Side-chain replacements in a minibinder against a Bdellovibrionales serine esterase

The target is a serine esterase from Bdellovibrionales, possibly a single domain of the protein.

Target sequence: MITTTLFKHKFIPAKRKSEFLMIVLHGRGDSIKPFFSFDEELNLPEMNYLLLNAPRKFLDGYTWYGEPPYQANGVMKIREKLFDLLNDLENQGWDSKKIFLFGFSQGCLISADVGLNYPKKLAGVVGISGYFNFYPRWRNNLSLDAKKTPWLFTHGHQDDILPLEETKYGVDKLKDAGLKVEWVEMDKDHSLKDEEYPIIRRWVRDQLSDLRKN

Starting binder sequence: MSFSPEELDDFFVDFLNEFRFIVKRAGGDTQIVEDLAPEILEGIDKSNTKEELNELYLKMLSKVKERL

Backbone model:
């Protein structure tokens, strides 16, 4: 069970008692609502889910950060709030090494930013149809723990909002920095498709298998 | 020089992605944004403060909306 006042949220418990947690970050203008059946779609019976609403109203939903040129300031503010959340979860008995971040679009950027800057290893980061903000500070101060965290990114060839080549460039930068990244290109638009769930499930199961051997 | 080349690249990507999002939600063709990209890049390269970038953002947003 998780209690927090940092974000509006929904907790979905695992079907089997487990210490593994996936924190889910929606896209811009969206909410937790599209993710209410995410546990059924992923079909990982040992995974707990914490679905977060972004803190700022936008359209019919919420946004994690503001418009250019103030985007970076908003990203830094959300980073700090998510760091506070991760610390609070640890105080509640959730080990960061067993926590996954999952993000779609804007949520992918935030999940990656947190994974790169959080001082402890995470279980993994899954990014769907996202992009990256490469401030000089993180590039020059990439933590040894970020290098240990495994990453999965998927992206569509027909994404007219976040062109695949721009995101691929960012992924290549992460690989050059020594990160353990799996990159999957798909025949899709700016979306999370049903065909992705088996890919995500397999990748997450691989990480869970590795973590159990420790 | 108030911004590094990397910061300018980040702003350019941020502007394009923001305008693509706006155009797509309006049902428009994101080619509108690609057609404006050279003017966006030139404006970003000439900006020395976030206030100047914000003025550019509002100007280019107006141009995007005119083409919708």
């Amino acid at each position: 069970m998780i209690t927090t006042t940092l974000f509006k949220h929904k907790f979905i418990p695992a079907k089997r008692k487990s210490e593994f947690l996936m924190i889910v970050l929606h896209g811009r203008g969206d909410s937790i609502k599209p993710f209410f059946s995410f546990d059924e779609e992923l079909n990982l019976p040992e995974m707990n889910y914490l679905l977060l609403n972004a803190p700022r109203k936008f359209l019919d939903g919420y946004t994690w950060y503001g418009e250019p040129p103030y985007q970076a300031n908003g990203v830094m503010k959300i980073r700090e709030k998510l760091f506070d959340l991760l610390n609070d979860l640890e105080n509640q008995g959730w080990d960061s090494k067993k926590i996954f971040l999952f993000g779609f679009s804007q949520g992918c950027l935030i999940s990656a930013d947190v994974g790169l800057n959080y001082p402890k290893k995470l279980a993994g980061v899954v990014g769907i149809s996202g992009y990256f903000n490469f401030y000089p500070r993180w590039r020059n101060n990439l933590s040894l723990d970020a290098k240990k965290t495994p990453w999965l990114f998927t992206h569509g060839h027909q994404d007219d909002i976040l062109p695949l080549e721009e995101t691929k460039y960012g992924v290549d930068k992460l690989k050059d920095a020594g990160l353990k990244v799996e990159w999957v290109e798909m025949d899709k638009d700016h979306s999370l498709k049903d065909e992705e769930y088996p890919i995500i499930r397999r990748w997450v199961r691989d990480q869970l298998s590795d973590l159990r051997k420790n | 020089m108030s911004f590094s080349p990397e910061e300018l690249d980040d702003f350019f990507v941020d502007f394009l992605n923001e305008f693509r999002f706006i155009v797509k939600r309006a049902g428009g063709d994101t080619q509108i944004v690609e057609d404006l990209a050279p003017e966006i890049l030139e404006g970003i390269d000439k900006s020395n403060t976030k206030e100047e970038l914000n003025e550019l953002y509002l100007k280019m947003l107006s141009k995007v909306k005119e083409r919708l």

All structures and binding effects described here are computed predictions, not experimental measurements.

Round 1 makes the replacement E18D in helix 1 of the binder, which is predicted to be neutral. Glu18 forms a salt bridge with the target's Arg28 and rests against its Pro68, but also lies near the like charge of its Glu67. The shorter Asp18 keeps the bridge and the proline contact while withdrawing from Glu67. Either acid appears able to serve Arg28, and the starting design remains the parent sequence.

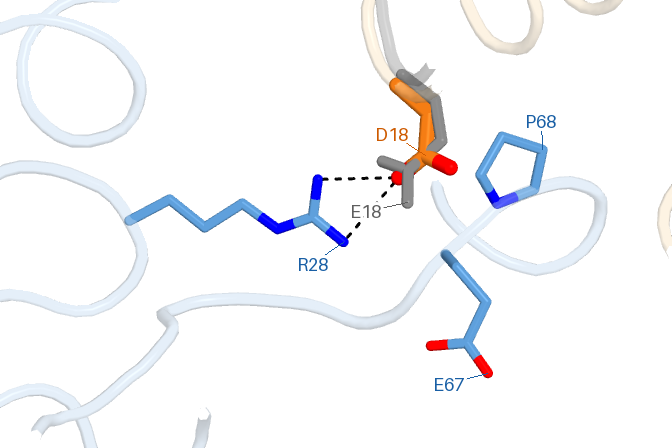
E18D is shown with target residues Arg28, Glu67 and Pro68, with the old side chain in gray, the new one in orange and the target's residues in blue. Each close-up shows one of several predicted models, with close polar atoms joined by dashes; the description keeps to bonds found in a majority of the models.

In round 2, D10A in helix 1 leaves predicted binding about the same. Asp10 only grazes the target loop at Asn133, Phe134 and Tyr135, and Ala10 only grazes Asn133, so there is probably little interaction to lose. The replacement is not kept.

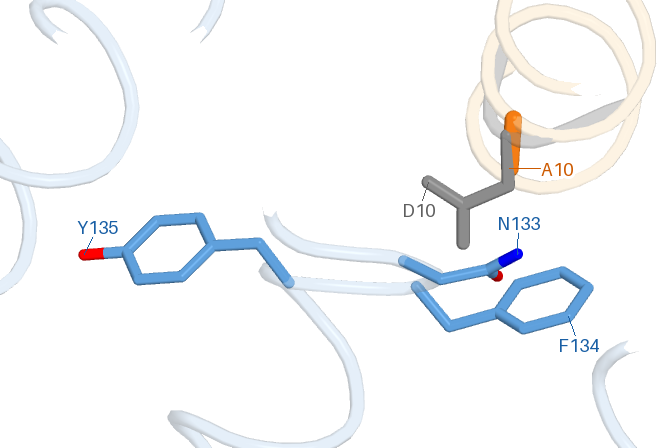
D10A is shown beside the target's Asn133, Phe134 and Tyr135.

Round 3 combines V13L in helix 1 with N54H in helix 3, and the variant is predicted to bind better. Val13 makes only marginal contact with the target's Glu166, while the longer Leu13 also brushes its Tyr131 and Phe132. His54 retains the contacts of Asn54 with target residues Pro69 and Tyr70 and adds a hydrogen bond to Glu67. Either replacement could account for the gain, and both enter the parent sequence.

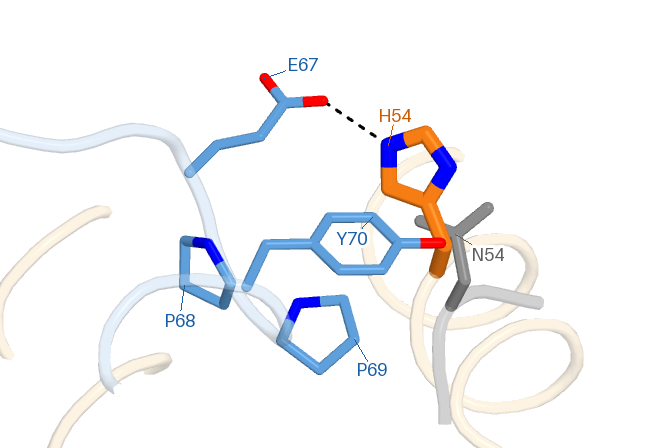
N54H is shown with the target's Glu67, Pro68, Pro69 and Tyr70.

D10Q, in round 4, is predicted to be beneficial. In the current parent, Asp10 lies against the target's Phe134 and pairs with its Arg137. Gln10 gives up that salt bridge but hydrogen-bonds to the backbone of target residues Phe132 and Phe134 and contacts Asn133. The binder's Asp14 and Asn17 also engage the target's Tyr131. A longer side chain whose amide can both donate and accept hydrogen bonds plausibly suits this exposed loop backbone. Gln10 is carried forward.

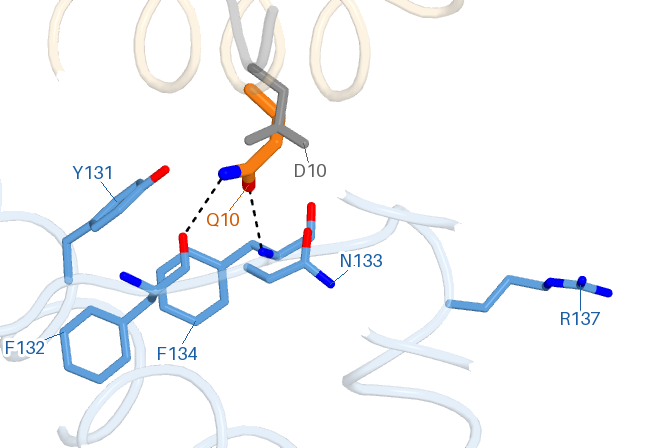
D10Q is shown among target residues Tyr131, Phe132, Asn133, Phe134 and Arg137.

Round 5 pairs R20M in helix 1 with H54G in helix 3, and predicted binding is far weaker. In the parent, Arg20 lies along the target's Ile161 and Pro163 and forms a salt bridge with its Glu166, while His54 meets its Glu67, Pro69 and Tyr70. The variant cannot be placed reliably on the target, so its contacts are unknown. Methionine removes a charge, and glycine removes a side chain and tends to destabilize helices, but their effects cannot be separated here. Neither is kept.

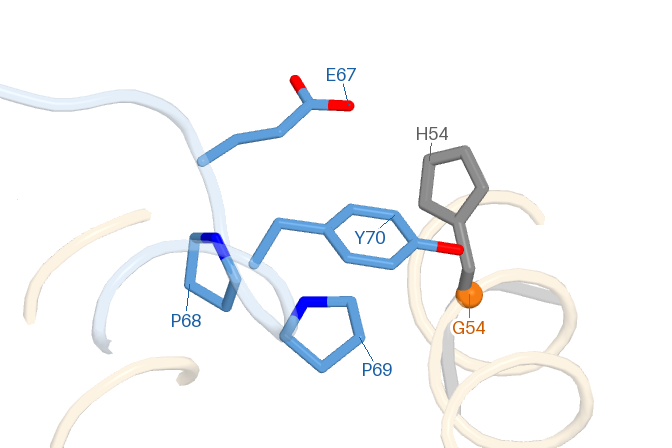
H54G is shown near the target's Glu67, Pro68, Pro69 and Tyr70, with the variant laid onto the parent's pose.

With D14L in helix 1, the round 6 variant is predicted to bind worse. Asp14 sits against the target's Pro68 and Gln71 and hydrogen-bonds to Gln71 and Tyr131. Leu14 still touches Gln71 but cannot make these bonds, and the binder's Leu13 and Asn17 lose contact with Tyr131. The site appears to need a hydrogen-bond acceptor more than hydrophobic bulk, and Asp14 stays.

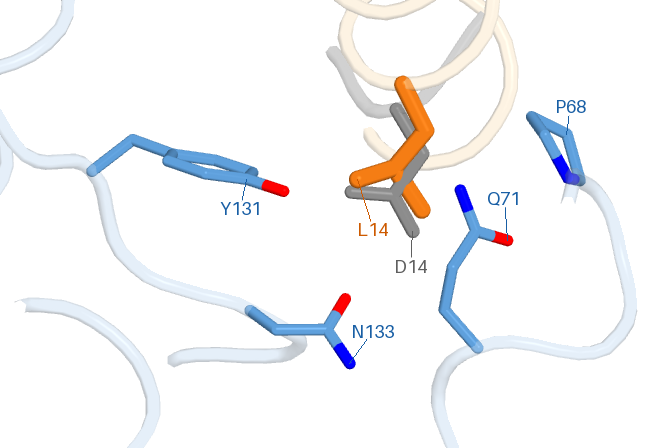
D14L is shown with target residues Pro68, Gln71, Tyr131 and Asn133.

Round 7 introduces Y57I in helix 3, which is predicted to be tolerated, with no clear gain or loss. Tyr57 covers the target's Glu67 and Pro68, whereas Ile57 reaches only Pro68. The binder's His54 loses its hydrogen bond to Glu67, while its Phe15 and Glu18 gain contact with the same target loop. These shifts may offset each other. The parent sequence retains Tyr57.

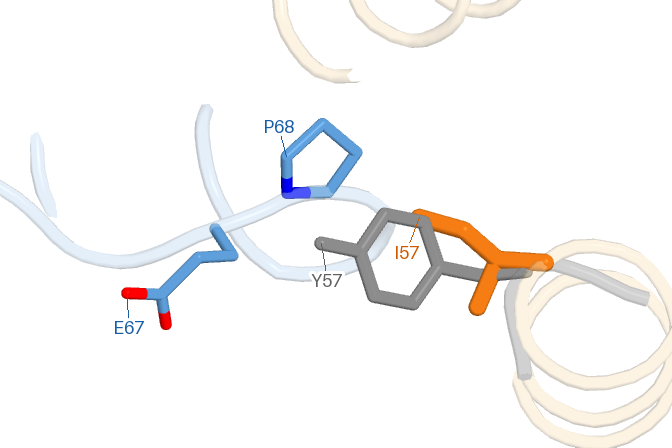
Y57I is shown against the target's Glu67 and Pro68.

In round 8, Q10H and E18Q together are predicted to be deleterious. His10 rests on the target's Tyr135 without the backbone hydrogen bonds of Gln10, and the binder's Leu13 and Asp14 disengage from the target's Tyr131. Gln18 reduces the salt bridge with the target's Arg28 to a hydrogen bond, although it also removes the like charge near Glu67. Either position could be responsible, and both replacements are dropped.

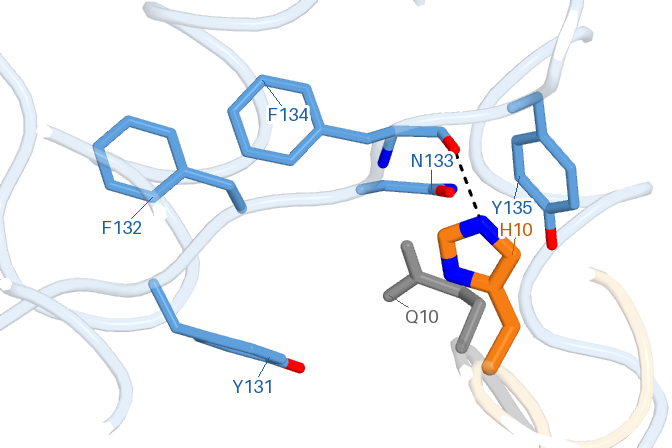
Q10H is shown along the target loop from Tyr131 to Tyr135.

Round 9 makes K50I and H54N in helix 3, and predicted binding is stronger. Lys50 touches the target's Tyr70 and hydrogen-bonds to its Asn73. Ile50 forgoes that bond and lies against both Pro69 and Tyr70, rings that should suit a branched hydrophobic side chain. Asn54, the starting residue, keeps contact with those rings but lacks the hydrogen bond of His54 to the target's Glu67. The binder's Phe15 also reaches Pro69. Better nonpolar packing is a reasonable explanation, though neither replacement is tested alone. Both are carried forward.

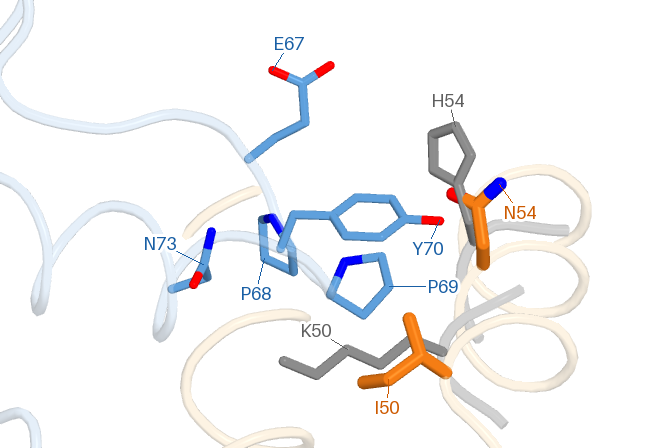
K50I and H54N are shown with target residues Glu67, Pro68, Pro69, Tyr70 and Asn73.

F15W in helix 1, tested in round 10, is predicted to be damaging. Phe15 spans the target's Pro68 and Pro69, while Trp15 touches only Pro68. Neighboring binder residues also lose target contacts: Phe11 with Pro69, Asp14 with Pro68 and Ile50 with Tyr70. The larger indole probably disturbs the close fit around this loop, and Phe15 is retained.

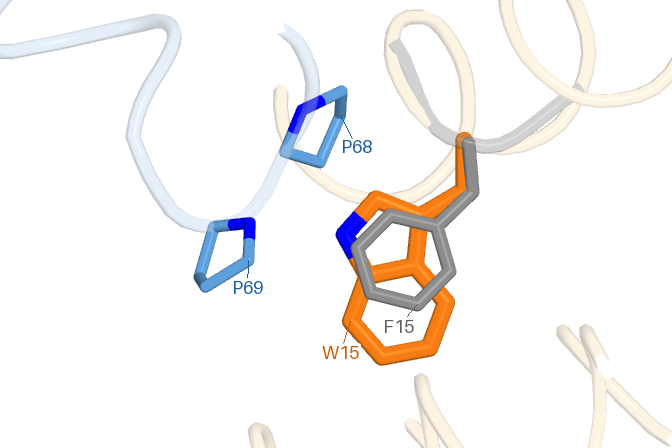
F15W is shown beside the target's Pro68 and Pro69.

Round 11 combines R20K and F21V in helix 1, and the variant is predicted to bind far worse. In the parent, Arg20 engages the target's Ile161, Pro163 and Glu166, and Phe21 lies against its Arg28 and Phe58. No dependable bound arrangement emerges for the variant. Lysine has less reach than arginine, and valine offers much less surface than a phenyl ring, so both patches may suffer. The parent sequence is unchanged.

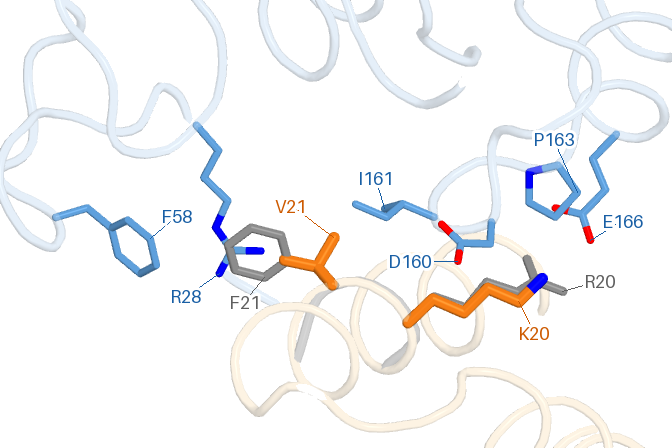
R20K and F21V are shown laid onto the parent's pose, with target residues Arg28, Phe58, Asp160, Ile161, Pro163 and Glu166.

In round 12, D14P is predicted to be strongly deleterious. Pro14 still touches the target's Pro68 and Gln71 but lacks the hydrogen bonds of Asp14 to Gln71 and Tyr131. One turn away, the binder's Gln10 loses its bonds to the target backbone at Phe132 and Phe134. Proline has no backbone amide hydrogen and likely distorts helix 1, which could explain a larger penalty than that of leucine. Asp14 is kept.

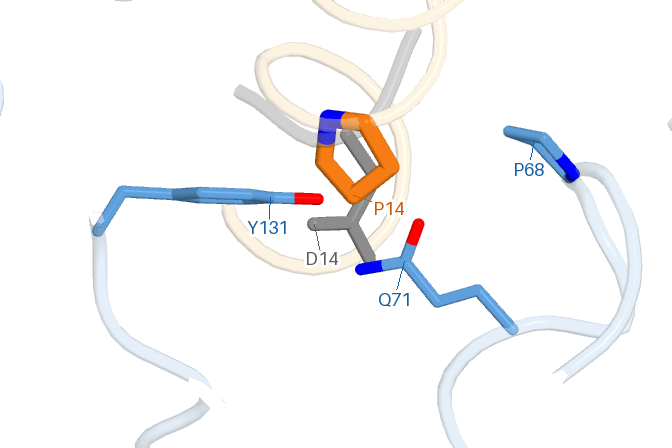
D14P is shown with the target's Pro68, Gln71 and Tyr131.

Round 13 tests R20K alone, and predicted binding is weaker. Lys20 keeps contact with the target's Ile161 but loses both Pro163 and the salt bridge with Glu166. Positive charge alone therefore seems insufficient without the length and broad guanidinium group of arginine. The loss is smaller than in round 11, suggesting that F21V adds to the damage there. Arg20 remains.

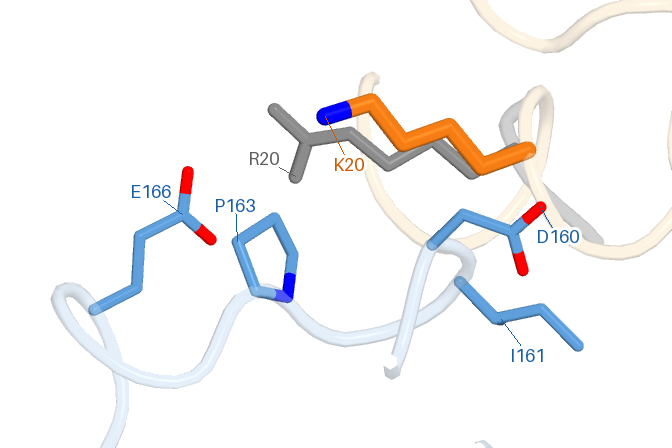
R20K is shown with target residues Asp160, Ile161, Pro163 and Glu166.

The round 14 variant, Q10I, is predicted to bind worse. Ile10 preserves contact with the target's Asn133 and Tyr135, but its side chain cannot hydrogen-bond to the loop backbone. The binder's Asp14 also trades its bonds to target residues Gln71 and Tyr131 for a bond to Asn133. Packing apparently cannot substitute for the glutamine amide, and the replacement is discarded.

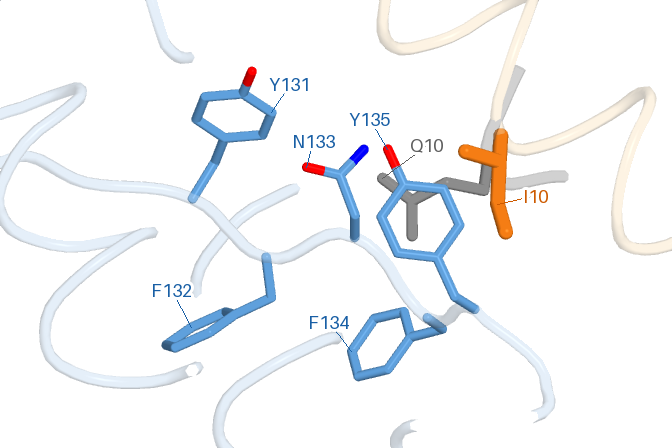
Q10I is shown beside target residues Tyr131 through Tyr135.

Round 15 pairs Q10H with L13K, a combination predicted to be damaging. His10 touches the target's Tyr135 and bonds to the backbone of Asn133 in place of Phe132 and Phe134. Leu13 lies against the target's Tyr131 and Glu166, whereas Lys13 makes no lasting contact despite the nearby acid. The binder's Asp14 again loses its bonds to the target's Gln71 and Tyr131. The loss cannot be assigned to one replacement, and neither is kept.

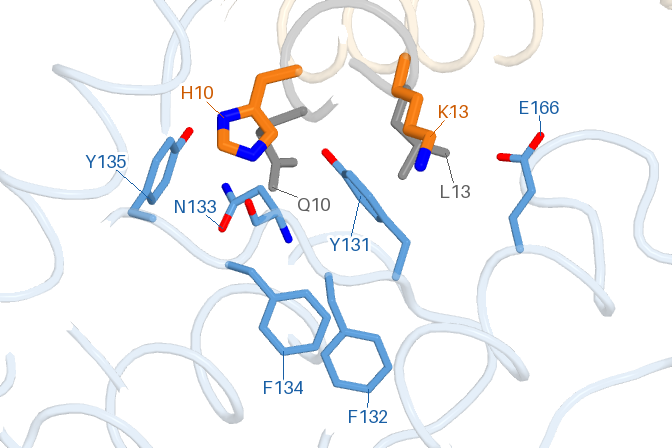
Q10H and L13K are shown with the target's Tyr131 through Tyr135 and Glu166.

The best design in the series is the round 9 variant, which differs from the start by D10Q, V13L and K50I. It is predicted to bind far better than the starting design, and its interface is modelled with confidence.

Final binder sequence: MSFSPEELDQFFLDFLNEFRFIVKRAGGDTQIVEDLAPEILEGIDKSNTIEELNELYLKMLSKVKERL

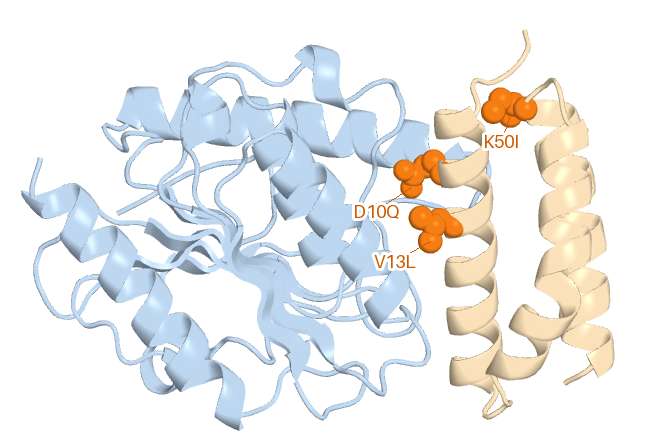
The final complex is shown with the target in pale blue, the binder in pale orange and the side chains that differ from the start as orange spheres.

Against this target, the predictions favor a binder whose helix 1 carries most of the interface through well-placed polar groups. These are glutamine at position 10 for the target backbone at Phe132 and Phe134, aspartate at 14 for Gln71 and Tyr131, either acid at 18 for Arg28, and arginine at 20 for Glu166 and the adjoining Ile161 and Pro163. They also favor a snug, largely nonpolar surface around the target's Pro68, Pro69 and Tyr70, with phenylalanine at binder position 15 and either tyrosine or isoleucine at 57. The binder's Leu13, Phe21 and Ile50 are supported only by paired replacements, as is asparagine or histidine at 54. The predictions disfavor leucine and especially proline at 14, isoleucine at 10, tryptophan at 15 and lysine at 20. Histidine at 10, lysine at 13, glutamine at 18, methionine at 20, valine at 21 and glycine at 54 occur only in pairs predicted to bind worse, so they warrant caution, although their individual effects are uncertain.